Scientist: The target is large ribosomal subunit protein bL21, with this sequence: MYVIVEINGQQFKAEQGKKLFVHHIQNAESGAVVEFDKVLLVDNNGEVTVGVPTVEGAKVVCEVLSPLVKGDKVLVFHKKRRKGYRKLNGHRQQFTEVSIKEVIA

The starting binder is a nanobody: QVQLVETGGGLVQPGGSLKLSCAASGSISHFNYMGWYRQAPGKQRELVATMSSDGRTISEDSVKGRFTISRDNAKNTVYLQMNSLKPEDTAVYYCNANRYSHYARAYWGQGTQVTVSS

The predicted pose of the binder on its target:
């Protein structure tokens, strides 16, 4: 069984025992238990329930493993067409690593 | 300020039972989850069992059917009844309480040693 859960405007496939890297949760601490209840879809081995907009009573229960993880450096192009050059900038996304302890559907 | 105080640890023979207790005191009286983690020597701390404020429980598979979590909301206290204890259950057991309205906050007790040995 898996669900599609919305966390901070992004959609994730969530299955018990799997890990997610979500957008950084401010002031999260390792060992915190958090719930995400914006469940958009439940797929129970081919039996699909679609939320309108969410599936009532469904939630994903997570444990915070690493409160802050920086992602790979993302290269951002700034085109300067008048000069014929591109400017390259680095940026690193901030994430919270969570473990999915239970999916309630 | 929040303080979590664990009691009930000790030495027990395999197959025995212990009941852990953790009382929360301080200015915060409502926690979304209260529960128990454990850490064996050389291992990472792992969730054992936790209970939501509305009574929903999550337990690790290895303890299901042997450990029962309960809460007393009036006393702001969580319990862990541990039955059929095995040597593999030997660890320091930590009380954990969580509040996540605007922040994902975790509060921890000092830990209580549980030793299962013949």
């Amino acid at each position: 069984m898996y669900v599609i859960v919305e966390i901070n405007g992004q959609q994730f496939k969530a299955e018990q025992g799997k890990k997610l890297f979500v957008h950084h949760i401010q002031n999260a601490e390792s060992g915190a238990v958090v719930e995400f209840d914006k469940v958009l879809l439940v797929d129970n081995n081919g039996e699909v329930t679609v939320g309108v907009p969410t599936v009532e009573g469904a939630k994903v229960v997570c444990e915070v493993l690493s409160p802050l993880v920086k992602g790979d450096k993302v290269l951002v192009f700034h085109k300067k067409r008048r000069k014929g050059y591109r400017k390259l900038n680095g940026h690193r996304q901030q994430f919270t690593e969570v473990s999915i302890k239970e999916v309630i559907a | 300020q929040v303080q979590l105080v664990e009691t009930g640890g000790g030495l027990v023979q395999p197959g025995g039972s212990l009941k852990l207790s953790c009382a929360a005191s301080g200015s915060i009286s409502h926690f979304n989850y209260m529960g128990w983690y454990r850490q064996a020597p050389g291992k990472q701390r792992e969730l054992v069992a936790t209970m939501s404020s509305d009574g929903r429980t999550i337990s690790e598979d290895s303890v299901k059917g042997r450990f029962t979590i309960s809460r007393d909301n009036a006393k702001n206290t969580v319990y862990l009844q541990m039955n059929s204890l095995k040597p593999e259950d030997t660890a320091v057991y930590y009380c954990n309480a969580n509040r996540y309205s605007h922040y994902a906050r975790a509060y921890w007790g000092q830990g209580t040693q549980v030793t299962v040995s013949s």

How does it sit on the target?

Colleague: It has no reliably predicted position. All structures and binding effects here are computed, so experiments might show something different. Residues are numbered sequentially along each chain, without an antibody scheme, and each round is compared with the best design so far, the reference.

Scientist: How's binding affected by Y103→S in the binder's CDR3?

Colleague: Positively, the prediction says, and this becomes the reference. The binder now has a defined pose, with S103 resting against target N27. The tyrosine may be too bulky here, but without a starting pose that is only an inference.

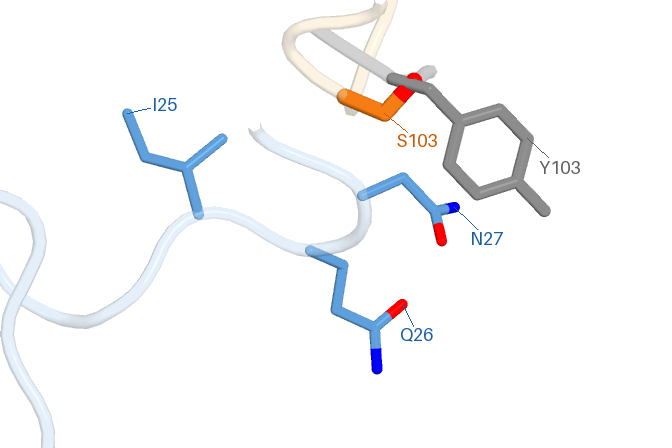
Y103→S beside target I25, Q26 and N27, with the old side chain gray, the new one orange and target residues blue. Only one of the repeated predictions is pictured each time, with dashes for its possible hydrogen bonds; the text follows the consensus of the predictions, so the two can differ.

Scientist: What's the impact of Y33→H, I58→R, N98→Q and S103→R together?

Colleague: Predicted binding strength decreases, so the reference stays. There, binder Y33 hydrogen-bonds to target E35, I58 lies against target V61 and K101, and N98 bonds to the target's V33 backbone. The variant has no dependable pose, and no single mutation can be blamed.

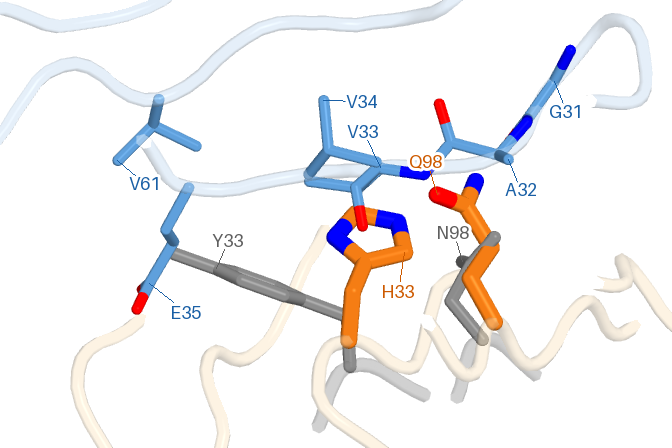
N98→Q and Y33→H, overlaid on the earlier pose, near target V33, E35 and V61.

Scientist: Were the binder to carry N98→M alone, how would it fare?

Colleague: Likely far worse than the reference. In CDR3, N98 sits against target A32 and V33. Methionine is longer and cannot supply the same side-chain hydrogen bonding, which may be why the pose becomes uncertain.

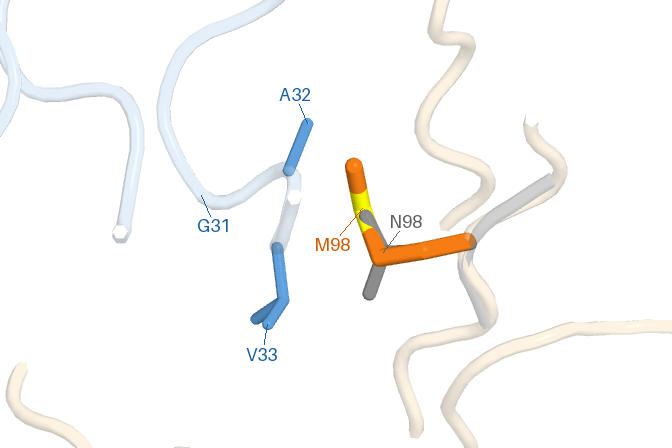
N98→M, overlaid on the earlier pose, by target G31, A32 and V33.

Scientist: Does N98→S weaken or strengthen binding?

Colleague: It greatly strengthens predicted binding and joins S103 in the reference. Serine keeps the contacts with target A32 and V33, including the hydrogen bond, while binder N96 gains a bond to the target's G31 backbone. A shorter polar side chain probably lets the binder settle more snugly against this strand.

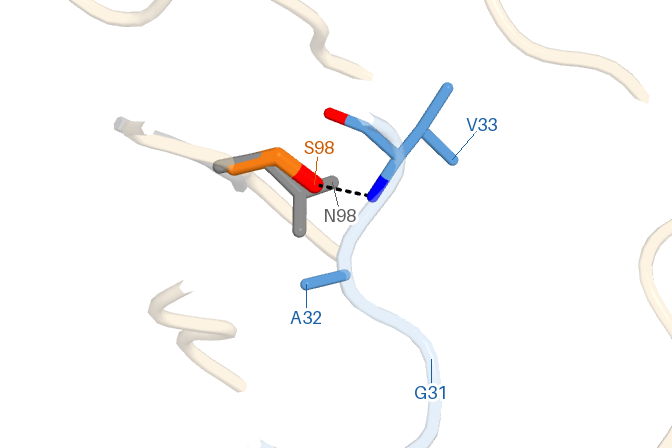
N98→S beside target G31, A32 and V33.

Scientist: Is binding preserved, improved or reduced following R56→Y, I58→Q, S103→A and A106→R?

Colleague: Sharply reduced in the prediction, with no clear pose. CDR2 gives up the R56 salt bridge to target E35 and the hydrophobic I58 beside target V61. In CDR3, a long arginine replaces the small A106 against target A32. Any of these could contribute.

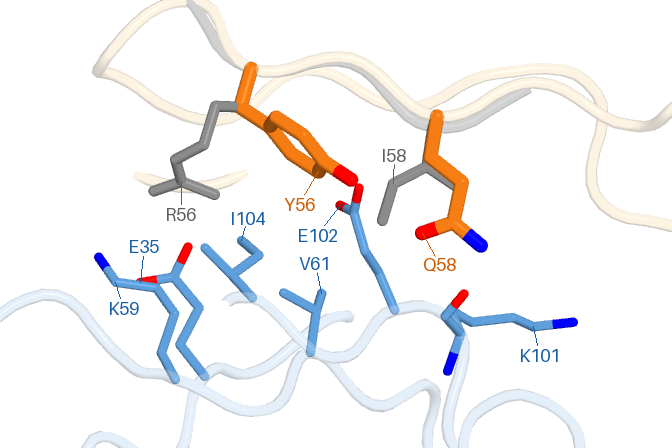
R56→Y and I58→Q, overlaid on the earlier pose, near target E35, V61, K101 and I104.

Scientist: Is the D54→S variant predicted to strengthen or weaken binding?

Colleague: To weaken it greatly, leaving the pose unresolved. D54, in the binder's CDR2, has no consistent contact with the target, so the contacts don't explain this result.

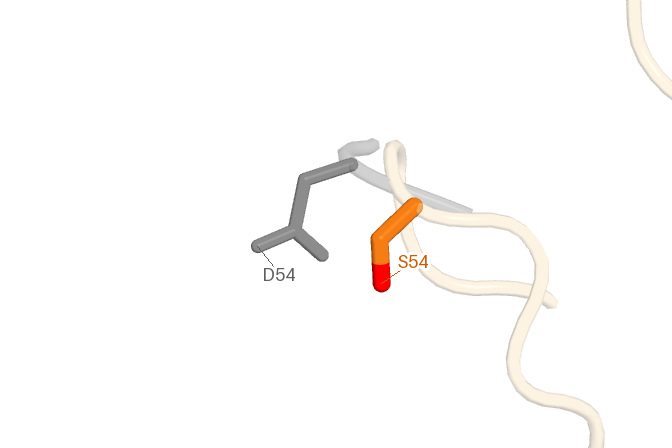
D54→S, with no target residue near enough to draw.

Scientist: How's binding affected by Y33→K in CDR1?

Colleague: Very negatively, by prediction. The binder's tyrosine lies across target V33, E35 and V61 and hydrogen-bonds to that glutamate. Lysine might seem a good partner for an acid, yet it yields no settled pose. The two valines probably favor a broad ring over a flexible, charged chain.

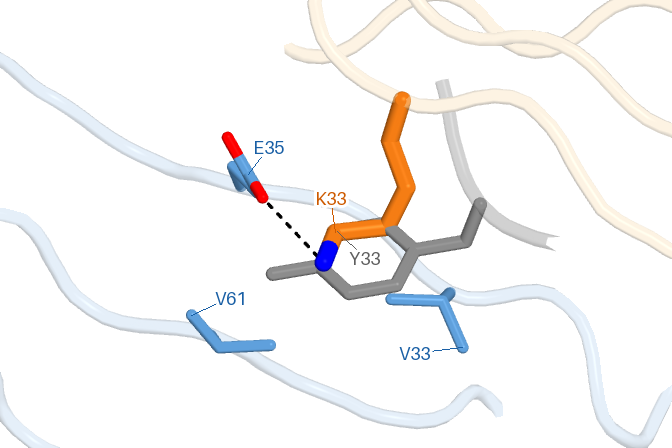
Y33→K beside target V33, E35 and V61.

Scientist: What do Y33→V, R56→Q, A104→Y and R105→S do to binding strength?

Colleague: It's expected to fall steeply, and the binder can't be placed reliably. The Y33 ring goes, along with two salt bridges, from binder R56 to target E35 and from binder R105 to target E29. Tyrosine may also crowd the spot where A104 meets target A28, though these effects can't be separated.

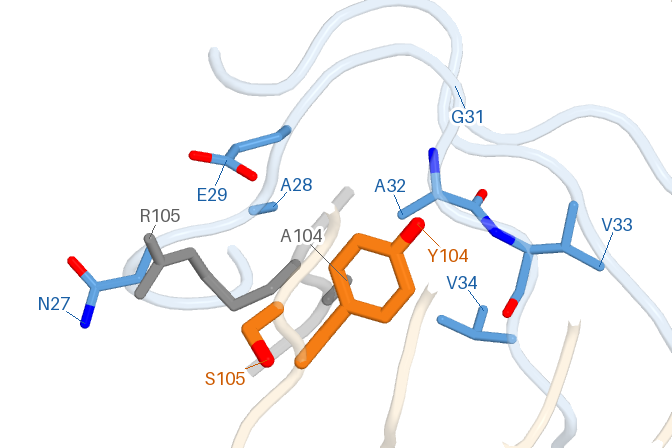
A104→Y and R105→S, overlaid on the earlier pose, near target N27, A28 and E29.

Scientist: How would a binder carrying T50→G, Y100→P, S103→T and R105→I fare?

Colleague: Likely much worse than the reference, with its placement uncertain. Binder T50 and S103 only graze the target, but Y100 in CDR3 leans on target V34 and hydrogen-bonds to target E35. Proline removes that aromatic side chain and constrains the loop, while isoleucine at 105 cannot pair with the charge of target E29.

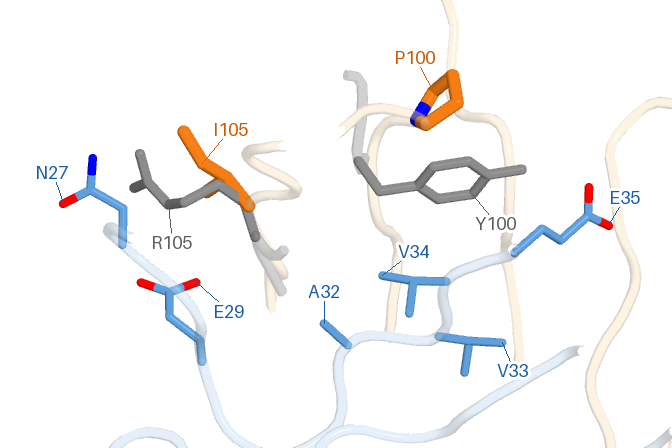
Y100→P and R105→I, overlaid on the earlier pose, near target E29, V34 and E35.

Scientist: Do T50→A, R56→G, I58→S and S103→Q weaken or strengthen binding?

Colleague: They weaken modelled binding severely, and no clear pose emerges. In the reference, R56 reaches target E35 and I104, and I58 covers target V61, K101 and E102. Shortening both plausibly strips CDR2 of much of its contact surface, although the other mutations may matter too.

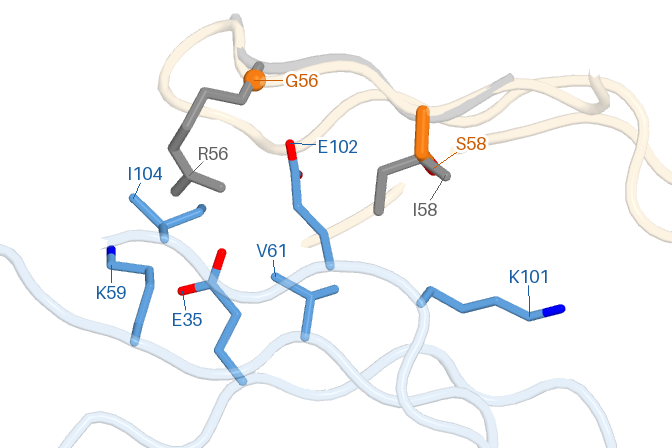
R56→G and I58→S, overlaid on the earlier pose, near target E35, V61, E102 and I104.

Scientist: With I58→N, S98→D, Y100→N and A106→S, is binding preserved, improved or reduced?

Colleague: Predicted binding is greatly reduced, without a dependable pose. Small polar groups replace binder I58 and Y100, which cover target V61 and V34 respectively. Aspartate at 98 also puts a charge where serine bonds to the target's backbone. Each is a plausible cost.

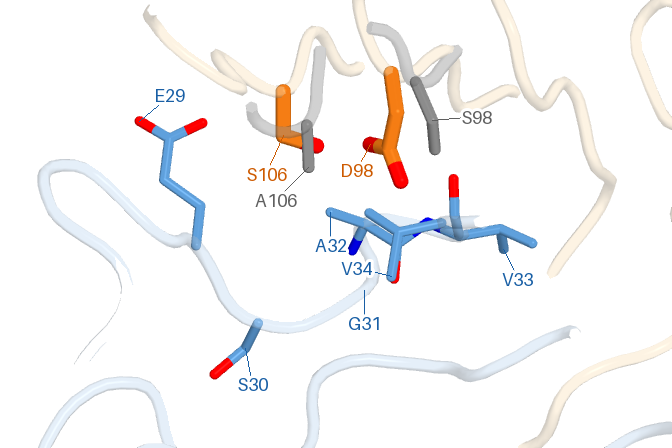
S98→D and A106→S, overlaid on the earlier pose, near target E29, A32 and V33.

Scientist: Is S98→Y by itself predicted to strengthen or weaken binding?

Colleague: To weaken it greatly. Serine fits against target A32 and V33, whereas tyrosine leaves the binder's position unresolved. Both carry a hydroxyl, so that group alone is not enough. Taken with methionine, this suggests there is little room beside the strand.

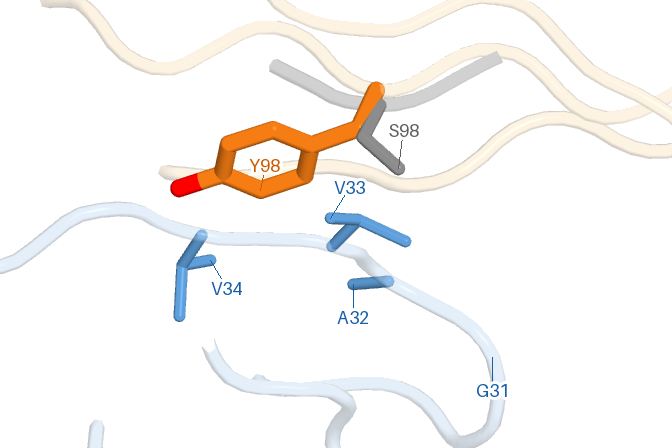
S98→Y, overlaid on the earlier pose, along target G31 to V34.

Scientist: How does A104→P in CDR3 affect binding?

Colleague: Very negatively in the model, with no settled pose. Binder A104 touches target A28 and forms a backbone-to-backbone hydrogen bond with target E29. Proline lacks an amide hydrogen and restricts backbone shape, so it probably disrupts that pairing.

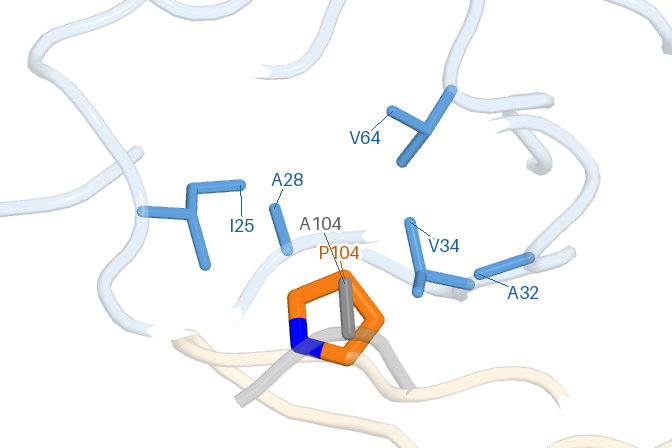
A104→P, overlaid on the earlier pose, near target I25, A28 and V34.

Scientist: What's the impact of I58→F, S98→W, Y100→F and R105→Y?

Colleague: Computed binding strength drops a long way, and the pose is uncertain. Tryptophan is probably too large for binder position 98, but the variant also loses the Y100 hydroxyl near target E35 and the R105 charge near target E29, and adds bulk beside target V61.

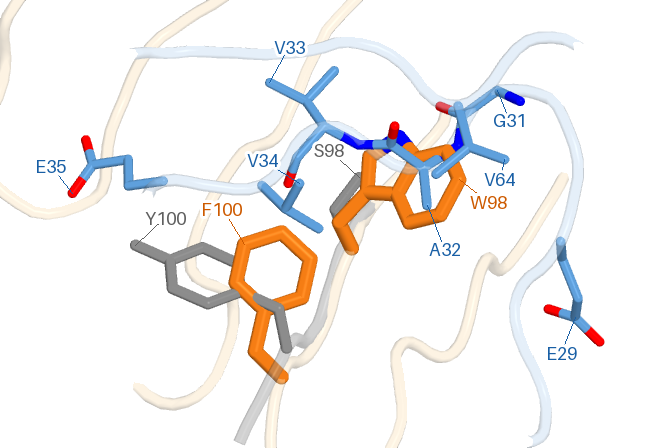
S98→W and Y100→F, overlaid on the earlier pose, near target A32, V33, V34 and E35.

Scientist: Were the binder to carry A104→Q, how would it compare?

Colleague: Likely worse than the reference, so alanine stays. Glutamine keeps the backbone bond to target E29 and the contact with target A28, and also reaches target I25 and V34. Binder A106 picks up target G31, while R105 loses target N27. Burying a polar amide might carry a cost, but the contacts don't clearly explain the decline.

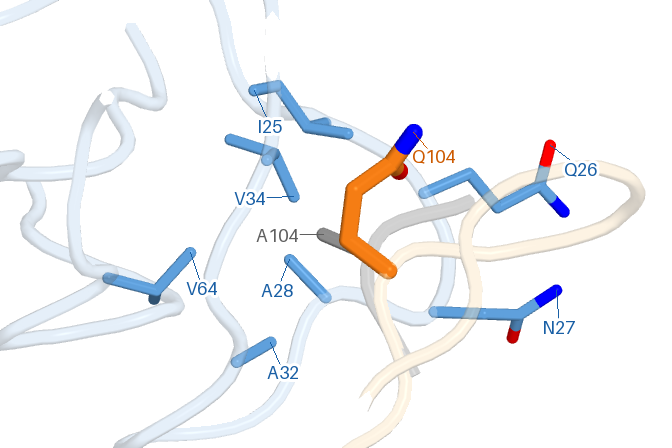
A104→Q among target I25, N27, A28 and V34.

Scientist: Do Y33→W, I58→L, N96→D and Y100→V weaken or strengthen binding?

Colleague: They're expected to weaken it heavily, with no reliable placement. Both binder tyrosines that hydrogen-bond to target E35 are replaced, and leucine changes the shape offered to target V61. Aspartate at 96 also lacks the amide that may supply the bond to target G31. Their individual effects are unknown.

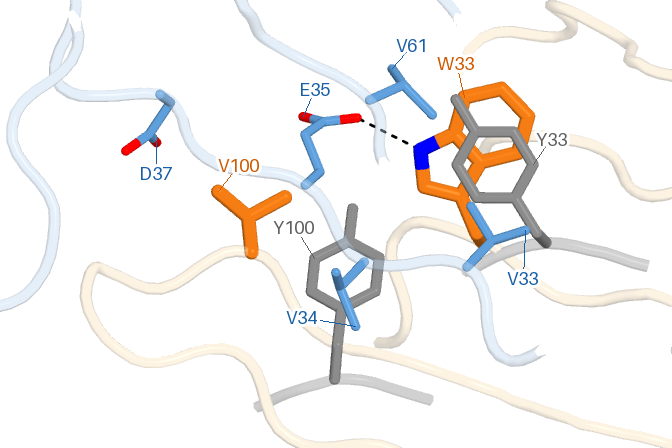
Y33→W and Y100→V near target V33, V34, E35 and V61.

Scientist: Is binding preserved, improved or reduced following R56→G alone?

Colleague: Greatly reduced, according to the prediction, and the pose is unresolved. Arginine pairs with target E35 and lies against target I104, despite the like charge of target K59 nearby. Glycine offers neither contact and may loosen CDR2, which apparently outweighs any relief from repulsion.

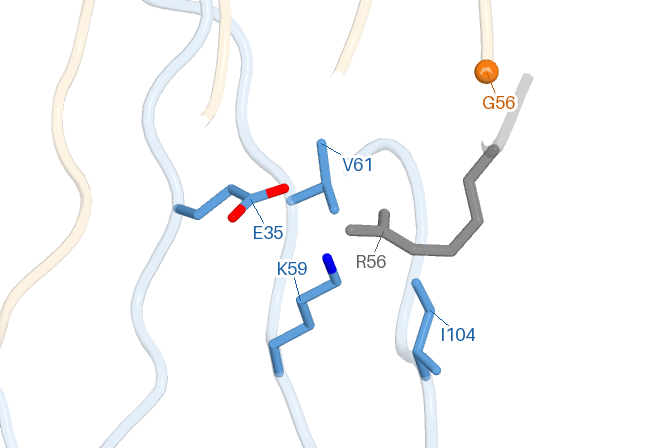
R56→G near target E35, K59, V61 and I104.

Scientist: Is the variant with H30→D, S53→R, D54→S and H102→D predicted to strengthen or weaken binding?

Colleague: Predicted to strengthen it, and all four enter the reference. Of the old residues only H102 brushes the target, at Q26, and none of the new ones makes steady contact. Binder R56 switches its salt bridge from target E35 to E102 and is no longer close to target K59, while S98 loses contact with target A32. The gain may be indirect, through a better charge environment for R56, but no one mutation earns the credit. D54→S is very unfavorable alone, so its effect seems to depend on context.

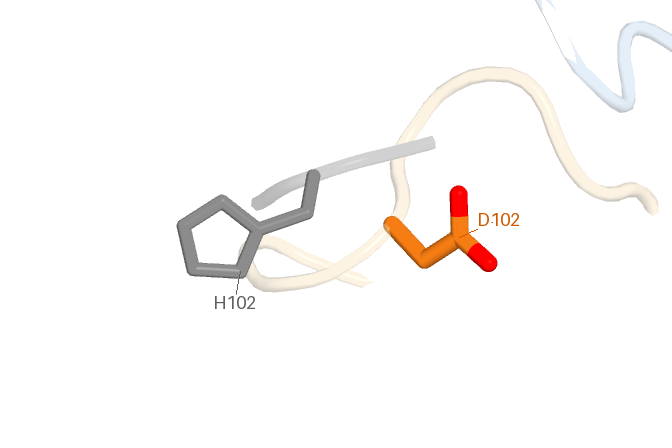
H102→D, with the old binder overlaid on the new pose and no target residue near enough to draw.

Scientist: Which design comes out best overall?

Colleague: That one, carrying H30→D, S53→R, D54→S, N98→S, H102→D and Y103→S. It is predicted to bind far better than the start, with a confidently modelled interface. Its sequence is: QVQLVETGGGLVQPGGSLKLSCAASGSISDFNYMGWYRQAPGKQRELVATMSRSGRTISEDSVKGRFTISRDNAKNTVYLQMNSLKPEDTAVYYCNASRYSDSARAYWGQGTQVTVSS

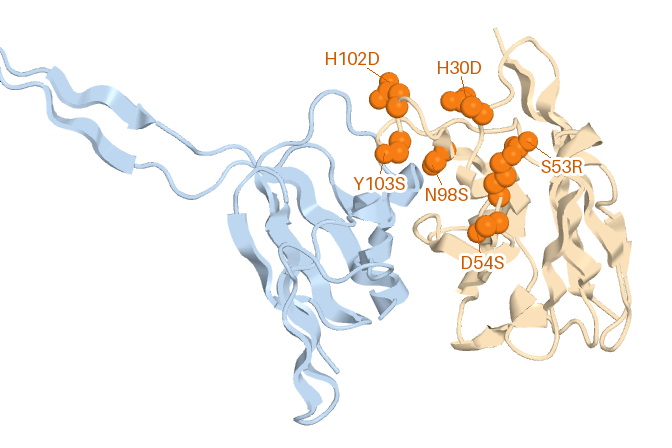
The whole final complex, with the target pale blue, the binder pale orange and side chains that differ from the start as orange spheres.

Scientist: So what does this target want from a binder?

Colleague: The predictions favor a CDR3 that hydrogen-bonds closely along the target's loop and strand from E29 to V33. Binder A104 and A106 use their backbones to engage target E29, N96 bonds to the backbone of target G31, and S98 to that of target V33. Small side chains suit this stretch, with single mutations supporting serine at 98 and 103 and alanine at 104.

Alongside it, they favor an aromatic, hydrogen-bonding Y33 over target V33, E35 and V61, and a long, positive R56 reaching target E102 and I104. Hydrophobic I58 rests on target V61, K101 and E102, and R105 on target E29, though neither is mutated alone. The binder's framework also takes part, with Y37 bonding to target G31 and E63, L47 against target K101 and W108 against target G31.

They disfavor bulk at binder position 98, proline or glutamine at 104, lysine at 33 and glycine at 56. The favored binder keeps those backbone bonds, with small residues where CDR3 runs close to the target and the tyrosine and arginine anchors beside them.